# Nanobody edits against a Paraburkholderia winged helix-turn-helix domain-containing protein

Target sequence: MRATRTQLAGYDSMTGAKRCTQKQMILNLFYSPHMTLTRQEIADRTNLRLSSVCGRVRELIDGEALKVRGTQKCAATGVHNETLGLPAEVAA

Starting nanobody, numbered sequentially rather than by an antibody scheme: QLQLVESGGGLVQAGGSMRLSCAASGTSSINSMGWHRQAPGKQRELVAKIFDDPPYIDDSVKGRFTISRDNTKNTVYLQMNSLKVEDTAVYYCAAIDTDRNFRLYWGQGTQVTVSS

Modelled complex:
């Protein structure tokens, strides 16, 4: 049976298994190297909380499974949001 | 640690064929495997990737290249047919290791040279 640290309601801790599942959900969105998404777009498509997406994306970038590909300006707010995609270039 | 070892590169005439292999070694759970290439002075580009069906094949090589994976080993293959001079590049194997936080690993690369 799951320990209290894996229960969903109100619990602060993230389990390794839950984080692994979330990373897989996010990576599945990037089928093609032409696909780029902002963190909000990732959250919308996965139904993950934005805070969870931000954490998982940081981990995936640190591991080089995703890369910041550019920025996208929100027309409504003027805020620049990073766009993420598969690694397009690796300096040797 | 995950190690990726490419083999099968070399010199080939235009119109010829070549098969690249990449074996993953180490105790790991491998998510996706794929091939990238980098021509001199160009950015590294994704050529083909296999995780589930269907595999991704870049439009520039579709119909000429085929990617496959050996289900009994963590080995990925790139069959390259009807090779053109513009296919000349260093080809890198890449794999995502789920046991290591979905970290992307690269091989050292293998040179493919297509001569006219």
């Amino acid at each position: 049976m799951r320990a209290t640290r894996t229960q969903l309601a109100g619990y602060d801790s993230m389990t390794g298994a839950k984080r692994c599942t979330q990373k897989q959900m996010i990576l599945n969105l990037f089928y093609s190297p032409h696909m780029t998404l902002t963190r909000q777009e990732i959250a919308d498509r996965t139904n993950l909380r934005l805070s969870s997406v931000c954490g998982r994306v940081r981990e995936l970038i640190d591991g080089e499974a995703l890369k910041v590909r550019g920025t996208q300006k929100c027309a409504a707010t003027g805020v620049h949001n990073e766009t993420l995609g598969l690694p397009a270039e690796v300096a040797a | 640690q995950l190690q990726l070892v490419e083999s099968g590169g070399g010199l080939v005439q235009a119109g010829g064929s070549m098969r690249l292999s990449c074996a993953a070694s180490g105790t790991s759970s491998i998510n996706s495997m794929g091939w990238h290439r980098q021509a001199p002075g160009k950015q590294r580009e994704l050529v083909a990737k296999i995780f589930d069906d269907p595999p991704y094949i870049d439009d520039s090589v579709k119909g000429r290249f085929t990617i496959s994976r050996d289900n009994t080993k963590n080995t990925v293959y790139l069959q390259m047919n009807s090779l053109k001079v513009e296919d000349t590049a260093v080809y890198y194997c890449a794999a995502i290791d789920t046991d290591r936080n979905f970290r992307l690993y690269w091989g050292q690369g293998t040179q493919v040279t297509v001569s006219s």

All structures and binding outcomes here are computed predictions, not measurements.

## The CDR2 and CDR3 contacts

After P54V and F102W, how well does the starting nanobody bind? Probably less well, the model predicts, so the starting design remains the baseline. Binder Phe102 lies against target Cys20, Lys23, Leu27 and Leu60, while binder Pro54 has no steady contact. The mutant cannot be placed reliably on the target. Tryptophan may be too bulky, or losing proline may loosen CDR2, but the two effects cannot be separated.

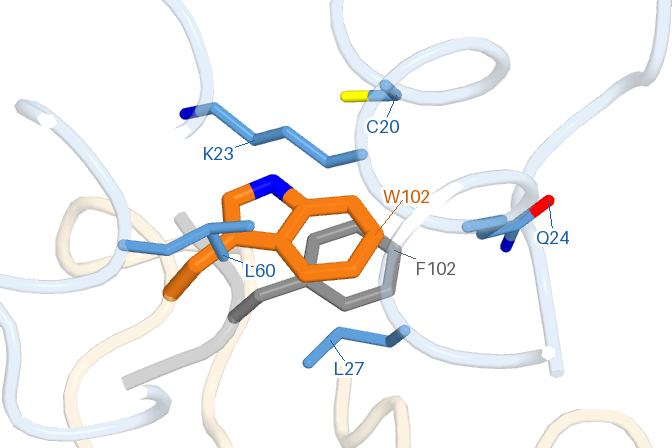
F102W, with the old side chain gray, the new one orange, and target Cys20, Lys23, Gln24, Leu27 and Leu60 blue. Here and below, any dashes link polar atoms that lie close in one sampled model; only those that persist from model to model count as bonds in the text.

Suppose Y56W and R100S are introduced: what happens to binding? It is predicted to improve greatly, and both edits enter the baseline. Like the tyrosine before it, binder Trp56 rests on target Tyr31, Ser32 and Pro33, while binder position 100 has no steady contact either way. Binder Lys49 gains a hydrogen bond to the target's Tyr31 backbone and contacts with Tyr31 and Leu86. The broader ring may cover this loop better, though neither edit is tested alone.

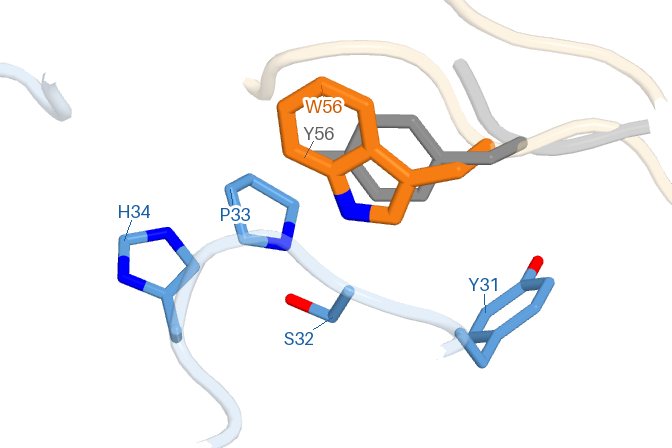
Y56W beside target Tyr31, Ser32, Pro33 and His34.

Does binding get better or worse with L104R? Most likely neither, by the prediction, and the baseline stands. Binder Leu104 makes a backbone-to-backbone hydrogen bond with target Gly63 and touches Glu64. Arginine keeps both, adding a hydrogen bond to the target's Glu64 backbone and contact with Pro87. Extra contacts need not bring a gain, perhaps because confining a flexible, charged side chain has a cost.

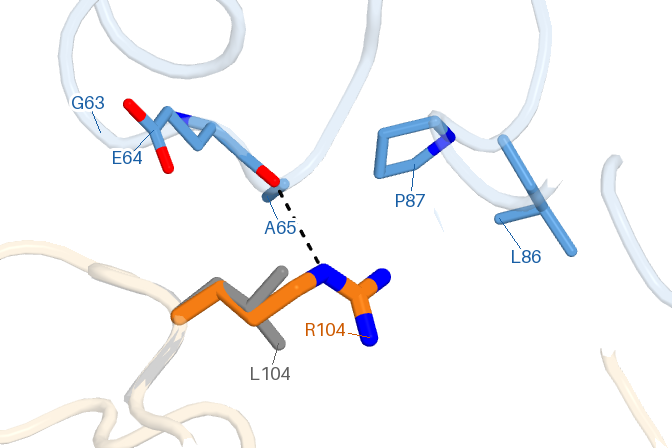
L104R with target Gly63, Glu64, Ala65, Leu86 and Pro87.

After I96V and L104I, how well does the nanobody bind? Far less well in the model, so both edits are dropped. In the baseline, binder Ile96 touches target Ala65, and binder Leu104 sits at target Gly63 and Glu64. The mutant has no dependable placement. Valine may fall short of Ala65, or isoleucine's branch near the backbone may disturb the bond to Gly63.

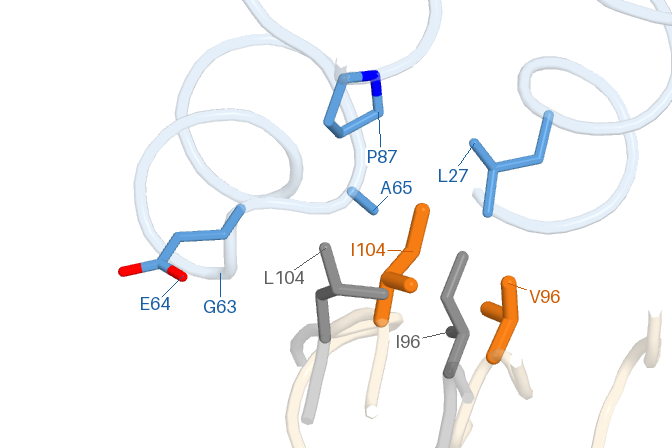
L104I and I96V with target Leu27, Gly63, Glu64, Ala65 and Pro87.

What would F102I do to binding? It is expected to weaken it sharply, so the baseline keeps Phe102. That ring nestles among target helix residues Cys20, Lys23, Gln24, Leu27 and Leu60, whereas isoleucine yields no convincing complex. Hydrophobicity alone appears insufficient, and the ring's reach and flat shape probably matter.

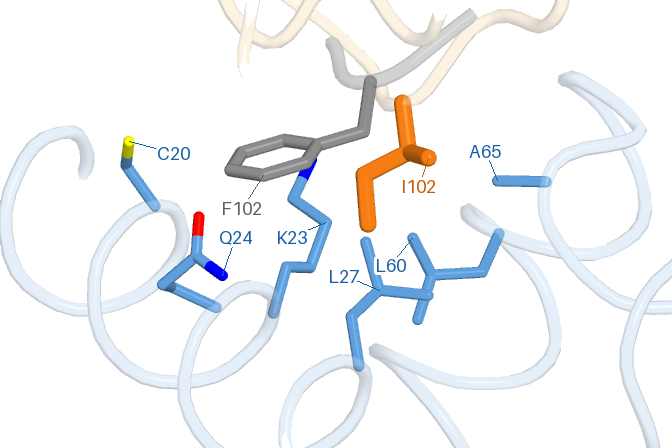
F102I laid onto the earlier design's pose, with target Cys20, Lys23, Gln24, Leu27, Leu60 and Ala65.

## Around target Gln24 and the neighboring contacts

Is binding better or worse with N31T? Better, the model suggests, and this mutant becomes the baseline. Binder Asn31 and its replacement both form a hydrogen bond to target Gln24, so the contacts do not explain the gain. The less flexible threonine may hold its polar group in place more easily.

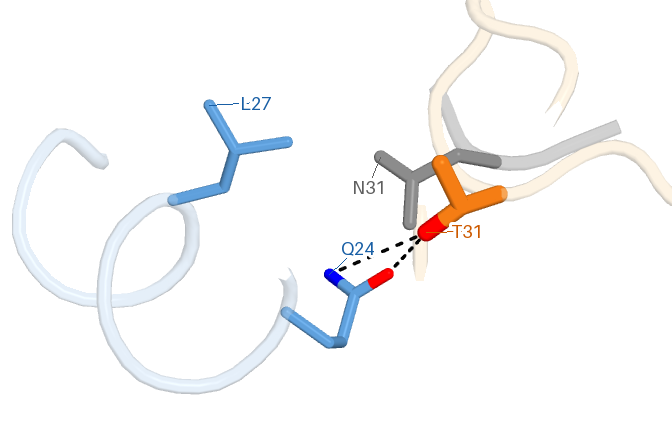
N31T beside target Gln24 and Leu27.

With W56Y and L104R, how well does the nanobody bind? Predicted binding is weaker, and neither edit is kept. Binder Tyr56 meets target Tyr31, Ser32 and Pro33 just as tryptophan does. Binder Arg104 retains leucine's contacts and again bonds to the target's Glu64 backbone. Since L104R alone makes little difference on the earlier baseline, the smaller ring at 56 is the likelier cause.

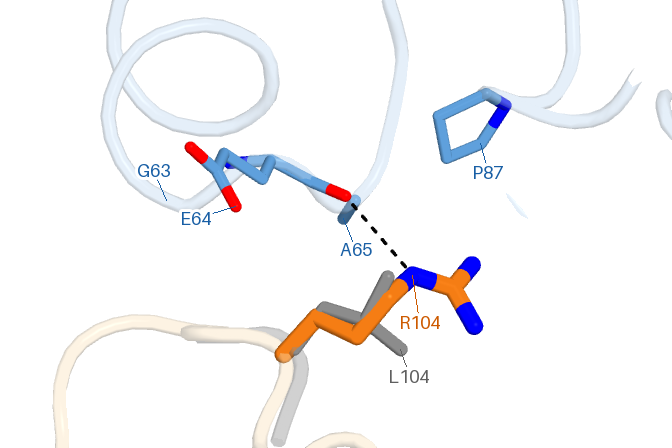
L104R with target Gly63, Glu64, Ala65 and Pro87.

Suppose F51L and F102S are made together: what follows? Computed binding falls steeply, leaving the baseline unchanged. The edits remove the binder's Phe51 ring from target Gln24 and its Phe102 ring from the patch around target Leu27 and Leu60. The mutant's position on the target is uncertain. Small, polar serine seems a poor filler for that patch, but F51L may contribute too.

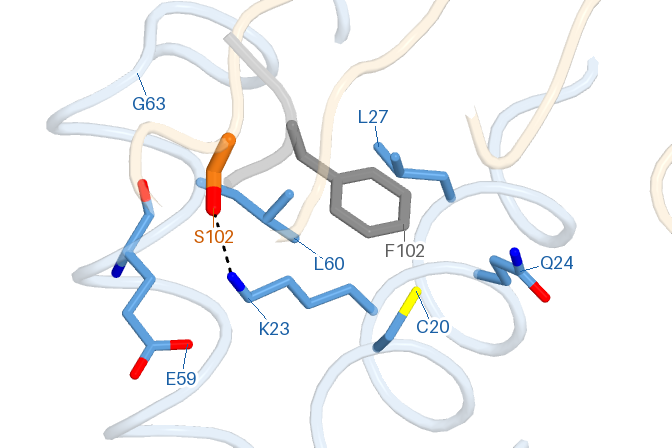
F102S among target Cys20, Lys23, Gln24, Leu27, Glu59, Leu60 and Gly63.

Does the F51W mutant hold the target more or less tightly? Less tightly, according to the model, so Phe51 stays. The binder trades packing against target Gln24 for a hydrogen bond to target Asn28. A polar bond that competes with water may not repay the loss of a well-seated ring.

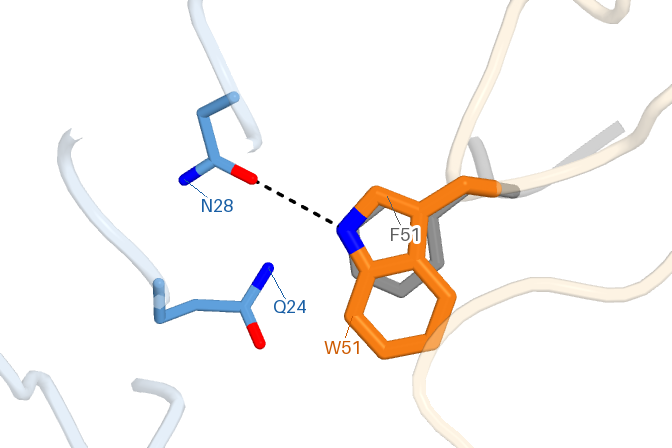
F51W beside target Gln24 and Asn28.

After P54G, how well does the nanobody bind? It is predicted to bind much less well, and Pro54 is retained. Neither residue contacts the target steadily, yet binder Phe51 loses contact with target Gln24. Binder Lys49 also leaves target Leu86, though it gains a hydrogen bond to the target's Phe30 backbone. Rigid proline probably holds CDR2 in a shape that flexible glycine cannot maintain.

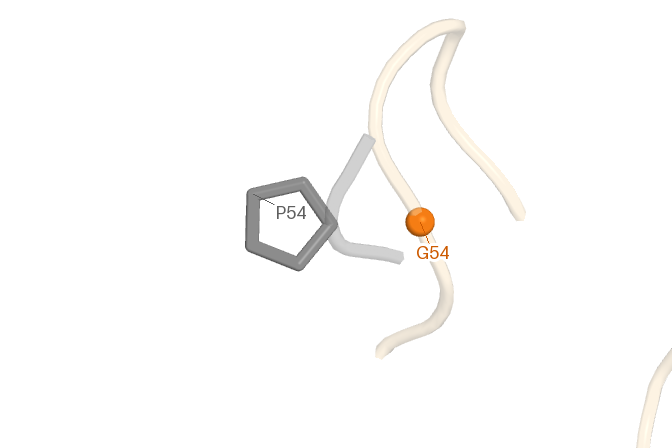
P54G, with no target residue close enough to be drawn.

## CDR3 along target Gly63 and Glu64

What happens if L104W is introduced? Modelled binding weakens greatly, and the edit is discarded. Binder Leu104 bonds through its backbone to target Gly63 and lies against Glu64 and Pro87, but tryptophan gives no trustworthy arrangement. Because the long arginine is tolerated, the trouble is probably rigid bulk rather than length.

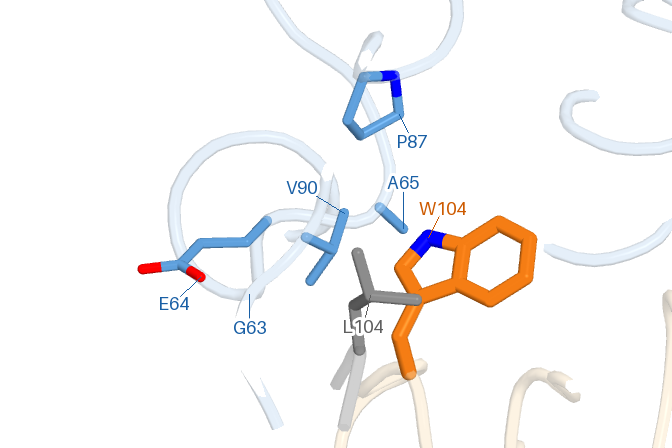
L104W with target Gly63, Glu64, Ala65, Pro87 and Val90.

Do T98P and L104V together help or hurt binding? They are predicted to hurt it badly, so the baseline holds. Binder Thr98 only grazes target Cys20, binder Leu104 meets target Gly63, Glu64 and Pro87, and the mutant cannot be positioned with confidence. Proline may distort CDR3, while valine branches near the backbone as isoleucine does. Either edit could be responsible.

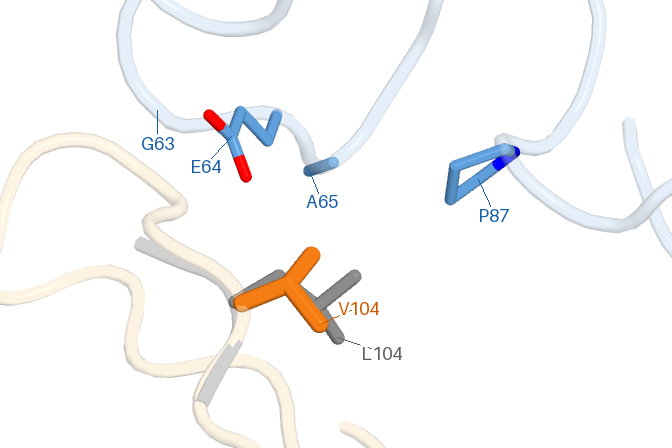
L104V laid onto the earlier design's pose, with target Gly63, Glu64, Ala65 and Pro87.

How well does the nanobody bind after R103D? Far less well, the computation suggests, so Arg103 remains. This binder arginine rests against target Gly63, and no reliable complex emerges with aspartate. Target Asp62 and Glu64 flank that glycine, so a negative charge may be repelled there.

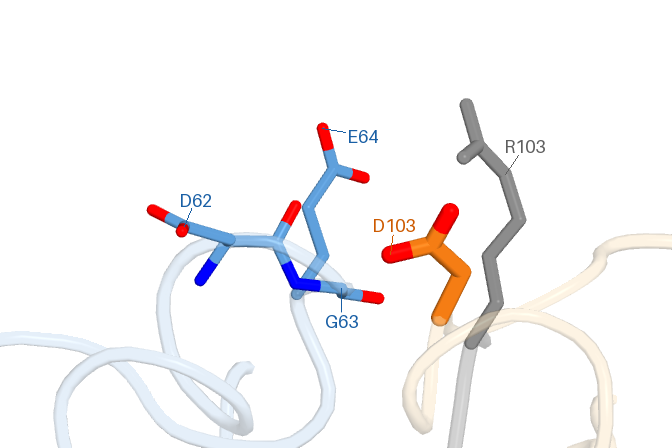
R103D laid onto the earlier design's pose, with target Asp62, Gly63 and Glu64.

Suppose the nanobody carries N101E and R103K: how does binding respond? A large loss is predicted, and neither edit goes forward. Binder Asn101 forms a hydrogen bond to target Lys23 and binder Arg103 touches target Gly63, but the mutant's contacts are unresolved. Keeping a positive charge at 103 is not enough here. Arginine's shape may matter, or glutamate may suit position 101 poorly.

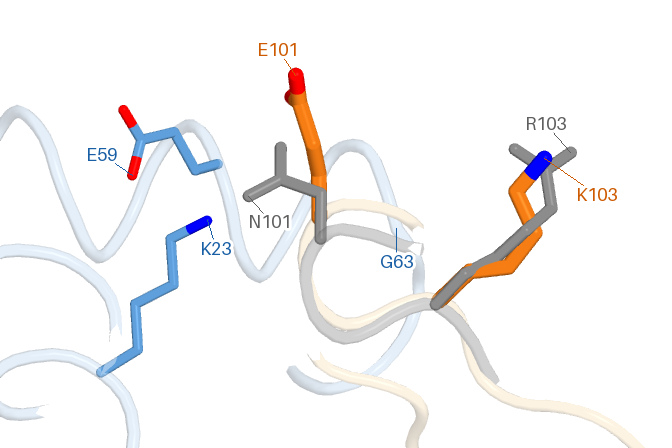
N101E and R103K with target Lys23, Glu59 and Gly63.

## Around target Leu27

Does binding get better or worse with S32E in the nanobody? Better, by the prediction, and the edit joins the baseline. Binder Ser32 has no steady contact, whereas Glu32 reaches target Leu27, plausibly with the nonpolar stem of its longer side chain. Binder Lys49 also gains a hydrogen bond to the target's Phe30 backbone, although that bond appears with P54G too and is no guarantee of improvement.

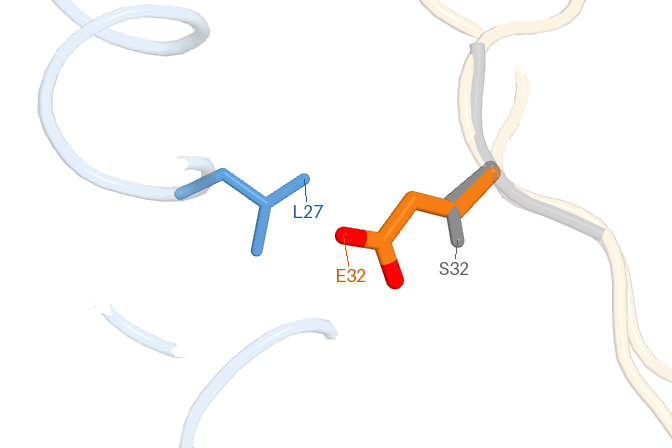
S32E beside target Leu27.

After F102E, how well does the nanobody bind? Much less well in the model, so the baseline is kept. With glutamate replacing the ring that lies among target Cys20, Lys23, Gln24, Leu27 and Leu60, no credible binding position is found. Burying a charge beside those leucines is probably costly, even with Lys23 nearby.

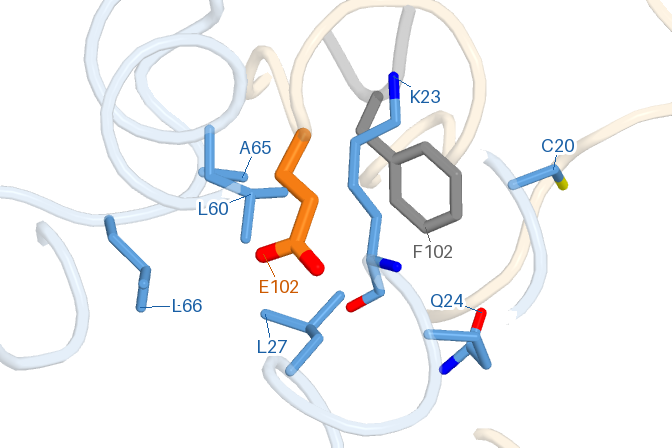
F102E laid onto the earlier design's pose, with target Cys20, Lys23, Gln24, Leu27, Leu60, Ala65 and Leu66.

## The whole interface

The best design carries N31T, S32E, Y56W and R100S. It is predicted to bind far better than the start, with a confidently modelled interface.

Final sequence: QLQLVESGGGLVQAGGSMRLSCAASGTSSITEMGWHRQAPGKQRELVAKIFDDPPWIDDSVKGRFTISRDNTKNTVYLQMNSLKVEDTAVYYCAAIDTDSNFRLYWGQGTQVTVSS

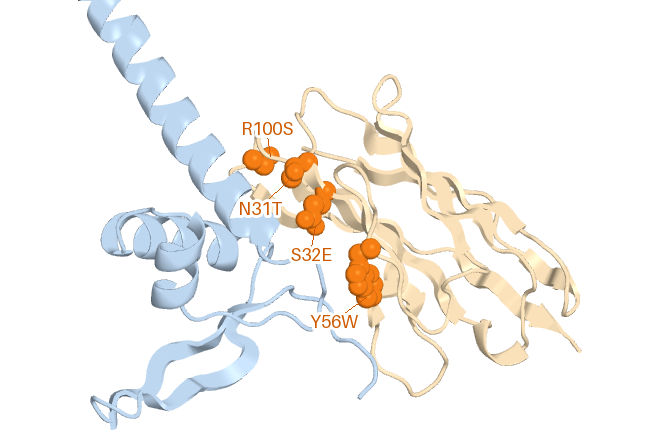
The final complex, with the target pale blue, the binder pale orange and the side chains that differ from the start as orange spheres.

In the binder's CDR3, the predictions favor phenylalanine at 102, set against the target helices around Leu27 and Leu60. Position 104 bonds to the target's Gly63 backbone and accepts leucine or arginine. Binder Ile96, Asn101 and Arg103 are worth keeping, though the evidence for the first two comes only from paired edits.

In CDR2, they favor Trp56 over the target's Tyr31 to Pro33 loop, phenylalanine at 51 against target Gln24, and a rigid proline at 54. Binder Lys49, never edited, supplies hydrogen bonds to the target backbone. In CDR1, they favor a compact, polar threonine at 31 for target Gln24 and a longer glutamate at 32 for target Leu27.

The predictions argue against replacing the binder's Phe102, placing tryptophan at 51 or 104, putting aspartate at 103, or loosening position 54 with glycine. Overall, they appear to reward side-chain fit and loop shape more than added hydrogen bonds.